Target, a domain of human collagen alpha-1(XXI) (UniProt Q96P44): GFDILLGLDVNKKVKKRIQLSPKKIKGYEVTSKVDLSELTSNVFPEGLPPSYVFVSTQRFKVKKIWDLWRILTIDGRPQIAVTLNGVDKILLFTTTSVINGSQVVTFANPQVKTLFDEGWHQIRLLVTEQDVTLYIDDQQIENKPLHPVLGILINGQTQIGKYSGKEETVQFDVQKLRIYCDP

Starting nanobody (VHH): EVQLVESGGGVVQPGGSLRLSCAASGFTFSDYALYWYRQAAGIERELIASIYSGGRTNYVDSVKGRFTISRDNSENTMYLQMNSLRAEDTGLYYCARVEYDYVWGSYEYFDYWGQGTLVTVSS

Predicted complex (target, then binder):
């Protein structure tokens, strides 16, 4: 598996920690002045397989549209993105596609709105060759079909916590951000 | 209105150097990644370098080690320092801001370009 927080040196770049109990520190408080970016070739040197599981645990107050995680091409276009739309309170998953280079899956089930209550939530995306399934806090929310995917280009940037289309860092708290490739 | 204005092109001998500038206005410069592209006669426009707001850069192999992209957020200006120029570097050089925005169910892409500045490398 891949620890995206480790791959982007979050422990070195983010100084503020979140204490869950007197003896347990569990997360990072990301401020707008940090840049959580890295060359994709350093984080995913062999790219991503067509099947994987994305897991994140975060809380945020942001009301705008932002990418929790994104992998950009060298010219700045998203190949993979997990996008939190605070305006409509929905989740989008972007991945590659043989048909048009990319595809966007929208999760607009009313249960998705719970992500935007400013509390801690776990997002799990189970990505297979045929579909993607969204889980929030261990509850299956929705399964949606995918067109066949392409591999990713690794010559761009992997980033977390950016406003969509911009390089500005979103203020949010994060405990976990991982990819599991071995189901 | 988003504006990007390139300058600094000219005629130079092989092995020479030029520094290009891209002056930007009409947007919050520090919020965006910026790009240099070039176009030789009869060839489609190609990306050569990118710079992110935090200063991290990418280069295509053909310019790596010879060109350096930089930005000065206080002057809203991006630069391209071109060293060890070769005849194949001849072309029209553009700066660009690539943007995407989410529209319900999809992303829309917007490219903003300057007018270009001509670089000619000739012996």
């Amino acid at each position: 598996g891949f620890d995206i927080l480790l791959g982007l040196d979050v422990n070195k770049k983010v100084k503020k920690r979140i204490q869950l109990s007197p003896k347990k520190i569990k997360g990072y408080e990301v401020t707008s002045k940090v840049d959580l970016s890295e060359l994709t070739s350093n984080v995913f040197p062999e790219g991503l397989p067509p099947s994987y599981v994305f897991v994140s645990t975060q809380r945020f107050k942001v009301k705008k549209i932002w990418d929790l995680w994104r992998i950009l091409t060298i010219d700045g276009r998203p190949q993979i993105a997990v996008t939190l739309n605070g305006v409509d309170k929905i989740l989008l998953f972007t991945t590659t596609s043989v048909i048009n280079g990319s595809q966007v899956v929208t999760f607009a089930n009313p249960q998705v709105k719970t992500l935007f209550d400013e509390g801690w939530h776990q997002i799990r995306l189970l990505v297979t060759e045929q579909d993607v399934t969204l889980y929030i806090d261990d509850q299956q929310i929705e399964n949606k079909p995918l067109h066949p995917v392409l591999g990713i280009l690794i010559n761009g940037q992997t980033q977390i916590g950016k406003y969509s289309g911009k390089e500005e860092t979103v203020q949010f708290d994060v405990q976990k951000l991982r990819i599991y490739c071995d189901p | 209105e988003v504006q990007l204005v390139e300058s600094g092109g000219g005629v130079v001998q092989p092995g020479g150097s030029l520094r290009l500038s891209c002056a930007a206005s009409g947007f919050t410069f520090s919020d965006y990644a910026l790009y240099w592209y070039r176009q030789a006669a009869g060839i489609e426009r190609e990306l050569i370098a990118s710079i992110y707001s935090g200063g991290r850069t990418n280069y295509v192999d053909s310019v790596k080690g010879r060109f350096t992209i930089s930005r000065d957020n206080s002057e809203n200006t991006m630069y391209l320092q071109m060293n060890s120029l070769r005849a194949e570097d001849t072309g029209l050089y553009y700066c660009a801001r690539v943007e995407y925005d989410y529209v319900w169910g999809s992303y829309e892409y917007f490219d903003y370009w300057g007018q270009g500045t001509l670089v000619t490398v000739s012996s």

The site spans target strands and loops, notably the target's I74–P78 and S164–E168 stretches. The binder's CDR1 lies against target K166 and E167, and its CDR2 meets target E38, I74 and Q157. Its CDR3 lays tyrosines over target P78, L92 and V104, while binder D111 forms a salt bridge with target R77.

Numbering runs sequentially along each chain and follows no antibody scheme. Every swap is made in the binder and judged against the template, the best design so far. All structures and binding outcomes here are computational estimates, and none has been measured.

Trial 1 combines R56S in CDR2 with Y102F in CDR3 and is predicted to be neutral, so the template stays. Position 56 trades a salt bridge with target E38 for a hydrogen bond to target Q157, and no longer holds a positive charge near target K13. The ring at 102 keeps target L92 and exchanges target I65 for V104. Gains and losses may cancel.

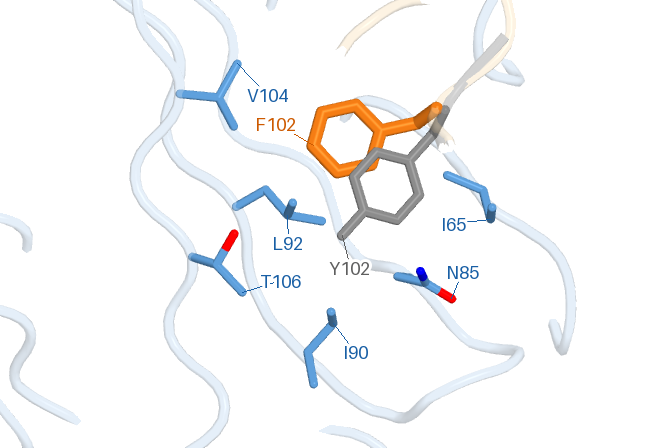
Y102F near target I65, L92 and V104, with the old side chain gray, the new one orange and target residues blue. Throughout, dashed lines are the polar contacts of just the one model drawn; the text goes by what most predictions agree on, which may be fewer bonds.

Trial 2 pairs R56S with W104E in CDR3, is expected to help slightly, and becomes the template. Serine only grazes target Q157, giving up both the bridge to target E38 and the like charge near target K13. The tryptophan brushed target T106, whereas glutamate has no lasting partner. Neither swap can be credited alone.

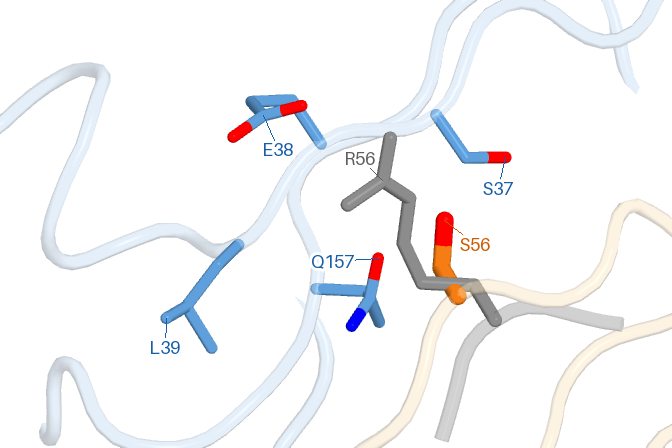
R56S beside target E38, L39 and Q157.

Trial 3, Y52T in CDR2, leaves predicted binding about the same and is dropped. Threonine still rests against target Q157 but no longer reaches target E167. Binder S53 gains hydrogen bonds to that glutamate, perhaps compensating for the missing ring.

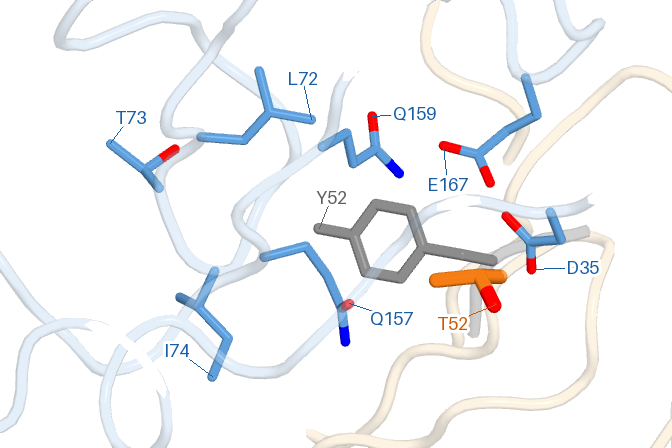
Y52T with target I74, Q157 and E167.

In trial 4, Y35Q in CDR1 is predicted to be neutral and is not kept. Ring packing against target D75 and G76 gives way to a hydrogen bond with the backbone of target D75, apparently an even trade once a few lost contacts elsewhere are included.

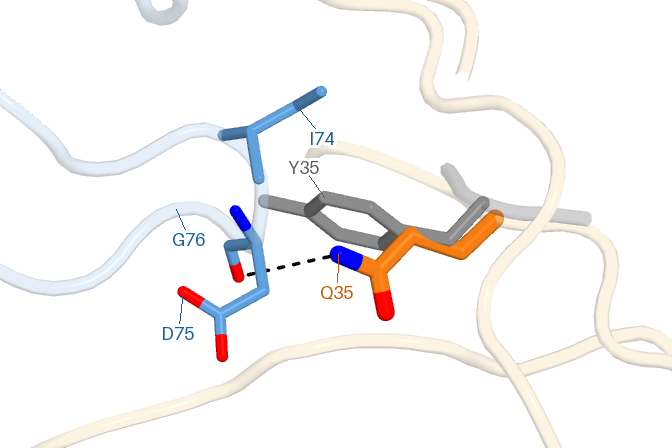
Y35Q beside target I74, D75 and G76.

Trial 5 makes E104S, which is slightly more likely to bind, by the model, and is carried forward. Neither side chain holds a steady contact with the target, so the contacts do not explain the gain.

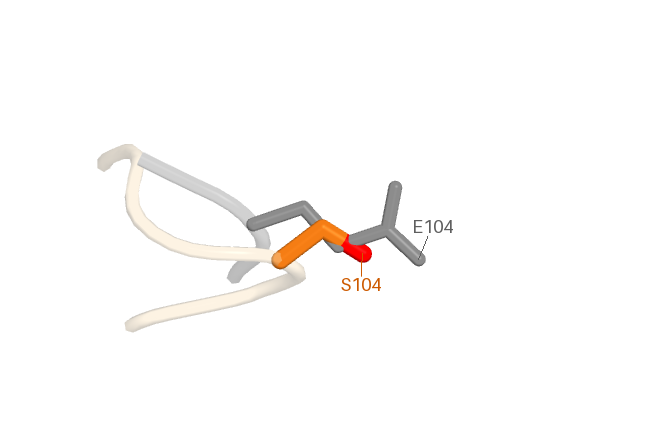
E104S, with no target residue close enough to draw.

Trial 6, S104H, is expected to hurt slightly, and serine stays. Histidine also finds no partner. Binder Y102 gains packing against target V104, which leaves the decline unexplained.

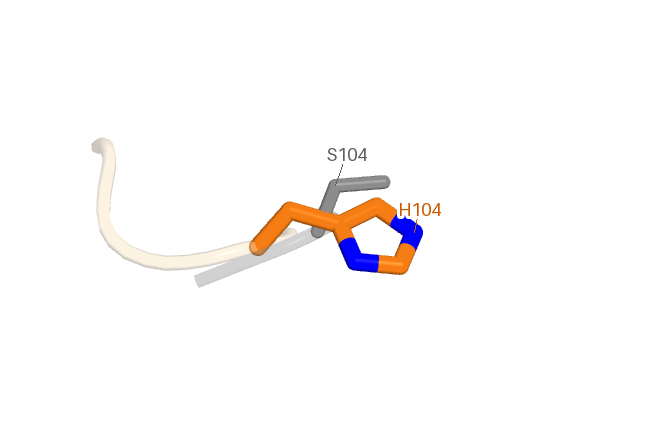
S104H, with no target residue within drawing range.

Trial 7 joins V98I and S104W in CDR3, a pair predicted to be deleterious and discarded. Valine skims target D75, and isoleucine adds only a glancing touch on target R77. The tryptophan stays unengaged, and binder N58 loses contact with target G156. Extra hydrophobic bulk may suit this charged loop poorly, though the swaps are not separated.

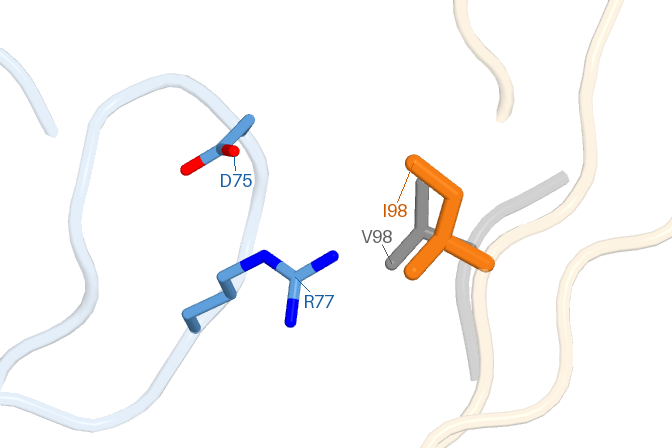
V98I near target D75 and R77.

Trial 8, D31R in CDR1 with S104W, is far less likely to bind, by the model, and is rejected. Binder D31 shared a backbone hydrogen bond with target E167 and sat near target E168, so reversing its charge looks attractive on paper. The variant cannot be placed reliably on the target, however, leaving no new contacts to explain the loss.

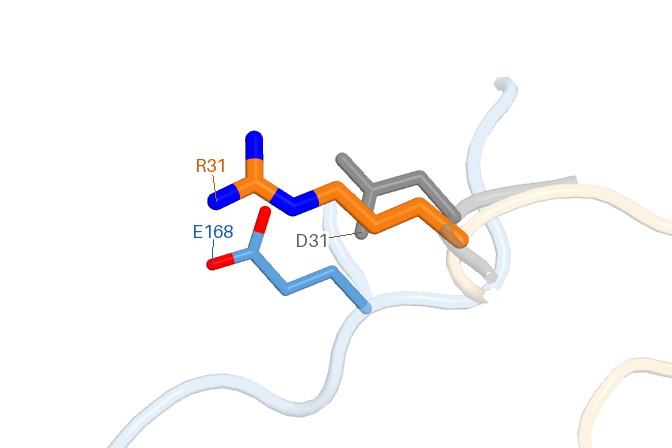
D31R near target E168.

In trial 9, V98L with S104W is expected to hurt, and the template stands. Leucine presses against target D75, which valine only skimmed, while tryptophan has no stable contact and binder N58 again leaves target G156. Covering a carboxylate with a nonpolar group may be costly.

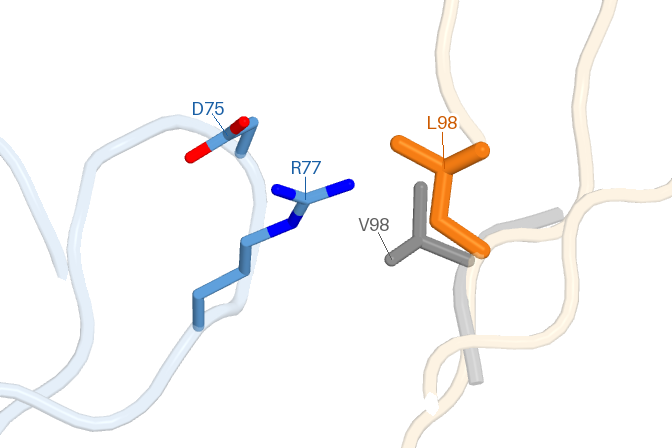
V98L near target D75 and R77.

Trial 10, Y109W in CDR3, is predicted to be beneficial and enters the template. Tyrosine lay against target R77, and the larger indole covers target G76 as well. That broader fit may explain the gain, although target T94 also switches its hydrogen bond from binder Y107 to binder Y102.

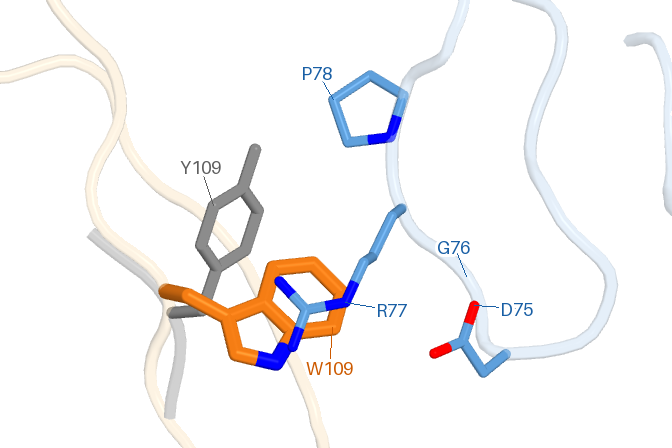
Y109W beside target G76, R77 and P78.

Trial 11 combines A33Q in CDR1 with S104W and W109Y, is predicted to be strongly deleterious, and is dropped. Binder A33 had nestled against target E167, and binder W109 against target G76 and R77, but the variant has no dependable modelled position. Since the other two swaps restore starting residues, crowding by glutamine is a plausible but unproven cause.

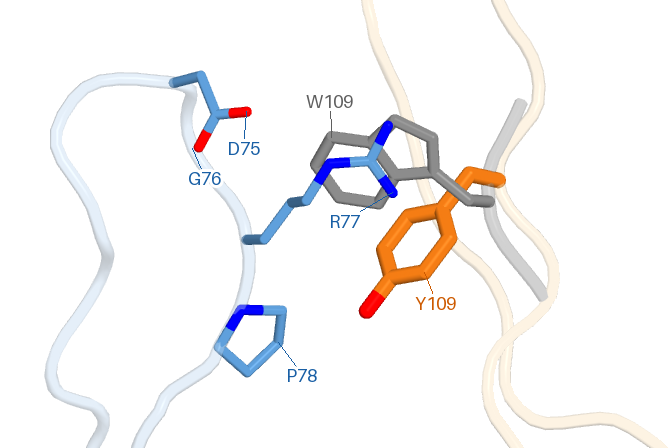
W109Y beside target G76, R77 and P78.

In trial 12, S104W with W109T is expected to help slightly, and both are kept. Threonine retains target R77 but gives up target G76, and position 104 remains free. Binder Y100 and Y107 gain hydrogen bonds to the backbones of target G165 and P78, and binder Y102 moves its bond from target T94 to D67. CDR3 may settle better as a whole, even without a ring at 109.

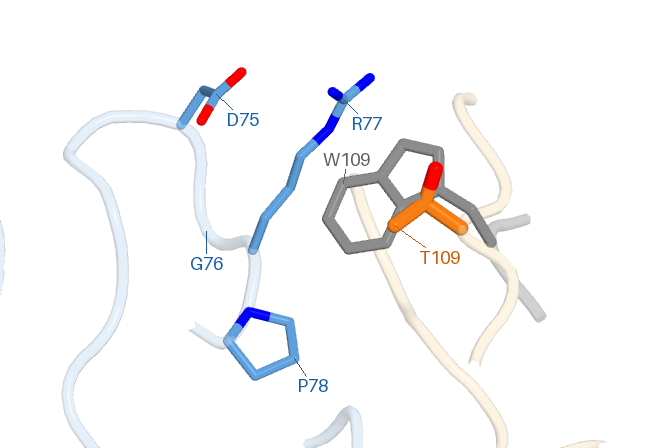
W109T beside target G76, R77 and P78.

Trial 13, N58Y in CDR2, is slightly less likely to bind, by the model, so asparagine remains. Tyrosine lies against target I74 and N155 but loses the amide's hydrogen bonds to target Q157 and the backbone of target N155. New bonds from nearby binder residues apparently fall short of repaying that loss.

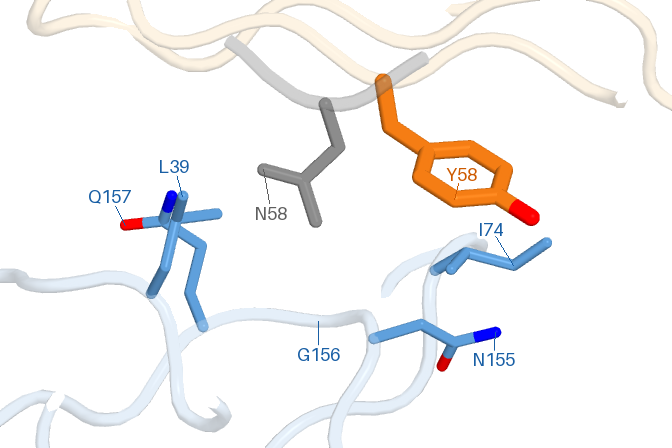
N58Y among target I74, N155 and Q157.

Trial 14 brings D31S and A33S in CDR1 together with G54S in CDR2, a set predicted to be beneficial and adopted. Where alanine only touched target E167, binder S33 hydrogen-bonds to it and to target Q157. Position 31 loses its backbone bond but also its negative charge near target E168, which now bonds with binder Y32. Position 54 loses a faint touch on target D35. A better polar match to the acidic loop is a likely reason, though no swap is isolated.

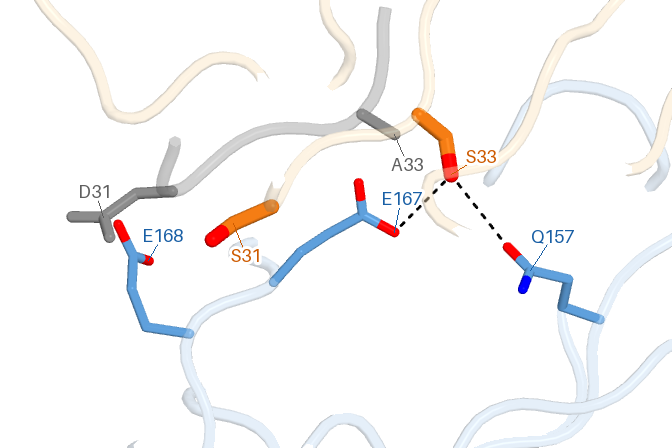
A33S and D31S with target Q157, E167 and E168.

Trial 15, V98K, is expected to hurt and is set aside. Valine by now rests against target R77. Lysine forms a salt bridge with target D75 but brings its positive charge close to that arginine, and the repulsion may outweigh the bridge.

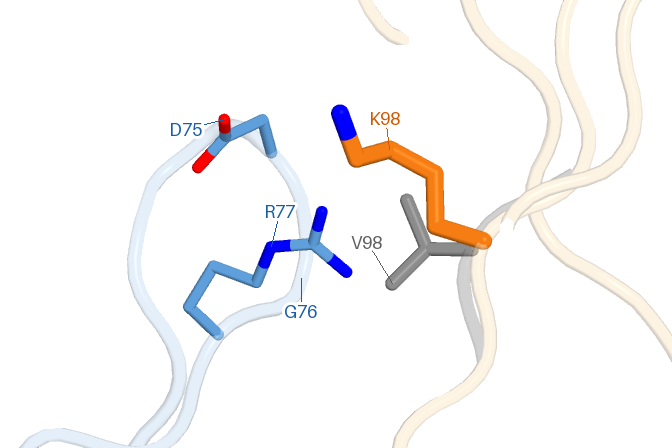
V98K near target D75, G76 and R77.

In trial 16, S56H is predicted to be neutral, leaving the template unchanged. Histidine leans on target L39 just as serine does, so the larger side chain finds no new partner.

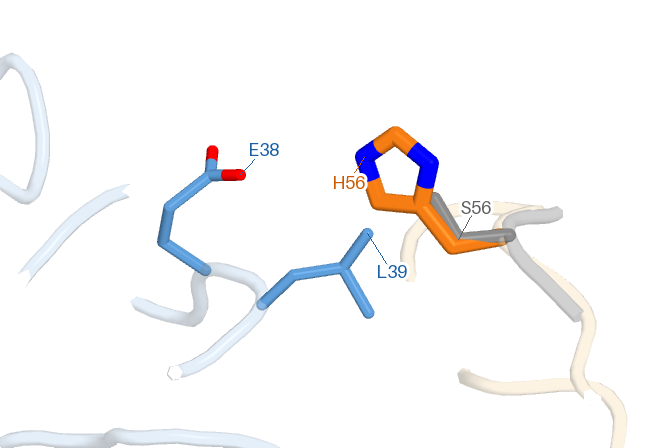
S56H beside target E38 and L39.

Trial 17 applies S56H and V98K together, is predicted to be slightly beneficial, and becomes the template. Histidine keeps the contact with target L39. Lysine, still near target R77, now hydrogen-bonds to the backbone of target D75 without a salt bridge, and binder Y100 gains a backbone-to-backbone bond with target G165. Neither swap is expected to help alone, so the pair may seat the loops a little differently.

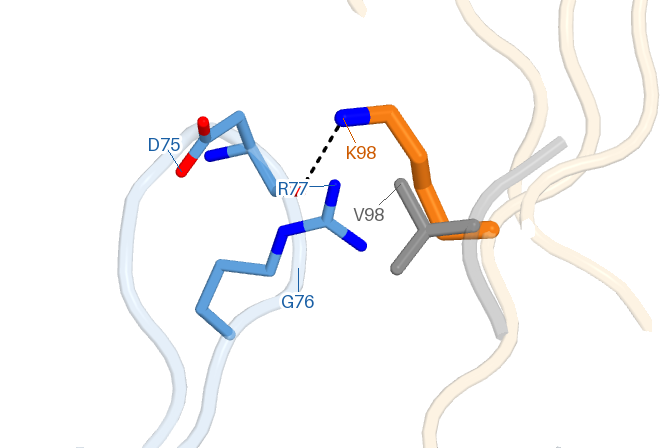
V98K with target D75, G76 and R77.

The best design overall comes from trial 17 and is far more likely to bind, by the model, than the start. It carries D31S, A33S, G54S, R56H, V98K and Y109T, and its interface is predicted with confidence.

Final nanobody: EVQLVESGGGVVQPGGSLRLSCAASGFTFSSYSLYWYRQAAGIERELIASIYSSGHTNYVDSVKGRFTISRDNSENTMYLQMNSLRAEDTGLYYCARKEYDYVWGSYETFDYWGQGTLVTVSS

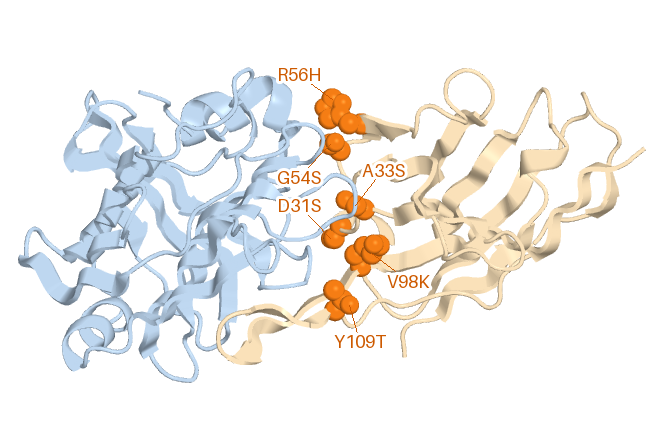
The whole final complex, with the target pale blue, the binder pale orange and side chains that differ from the start as orange spheres.

Against this target, the predictions favor small, uncharged polar residues at binder positions 31 and 33, facing target E167 and E168, with binder Y32 packed alongside. In CDR2 they slightly prefer a hydrogen-bonding asparagine to tyrosine at 58, and do not require a salt bridge at 56. Binder Y100, Y102 and Y107 carry the CDR3 packing over target P78, L92 and V104, while binder E99 and D111 pair with target K166 and R77. Of these five binder residues, only Y102 is varied.

Binder position 109 accepts tryptophan or threonine against target R77, and 104 offers no steady contact to build on. At 98, lysine is favored only alongside binder H56. The predictions argue against larger aliphatic residues at 98 and, most strongly, long side chains at 31 or 33, although those warnings all come from combined swaps.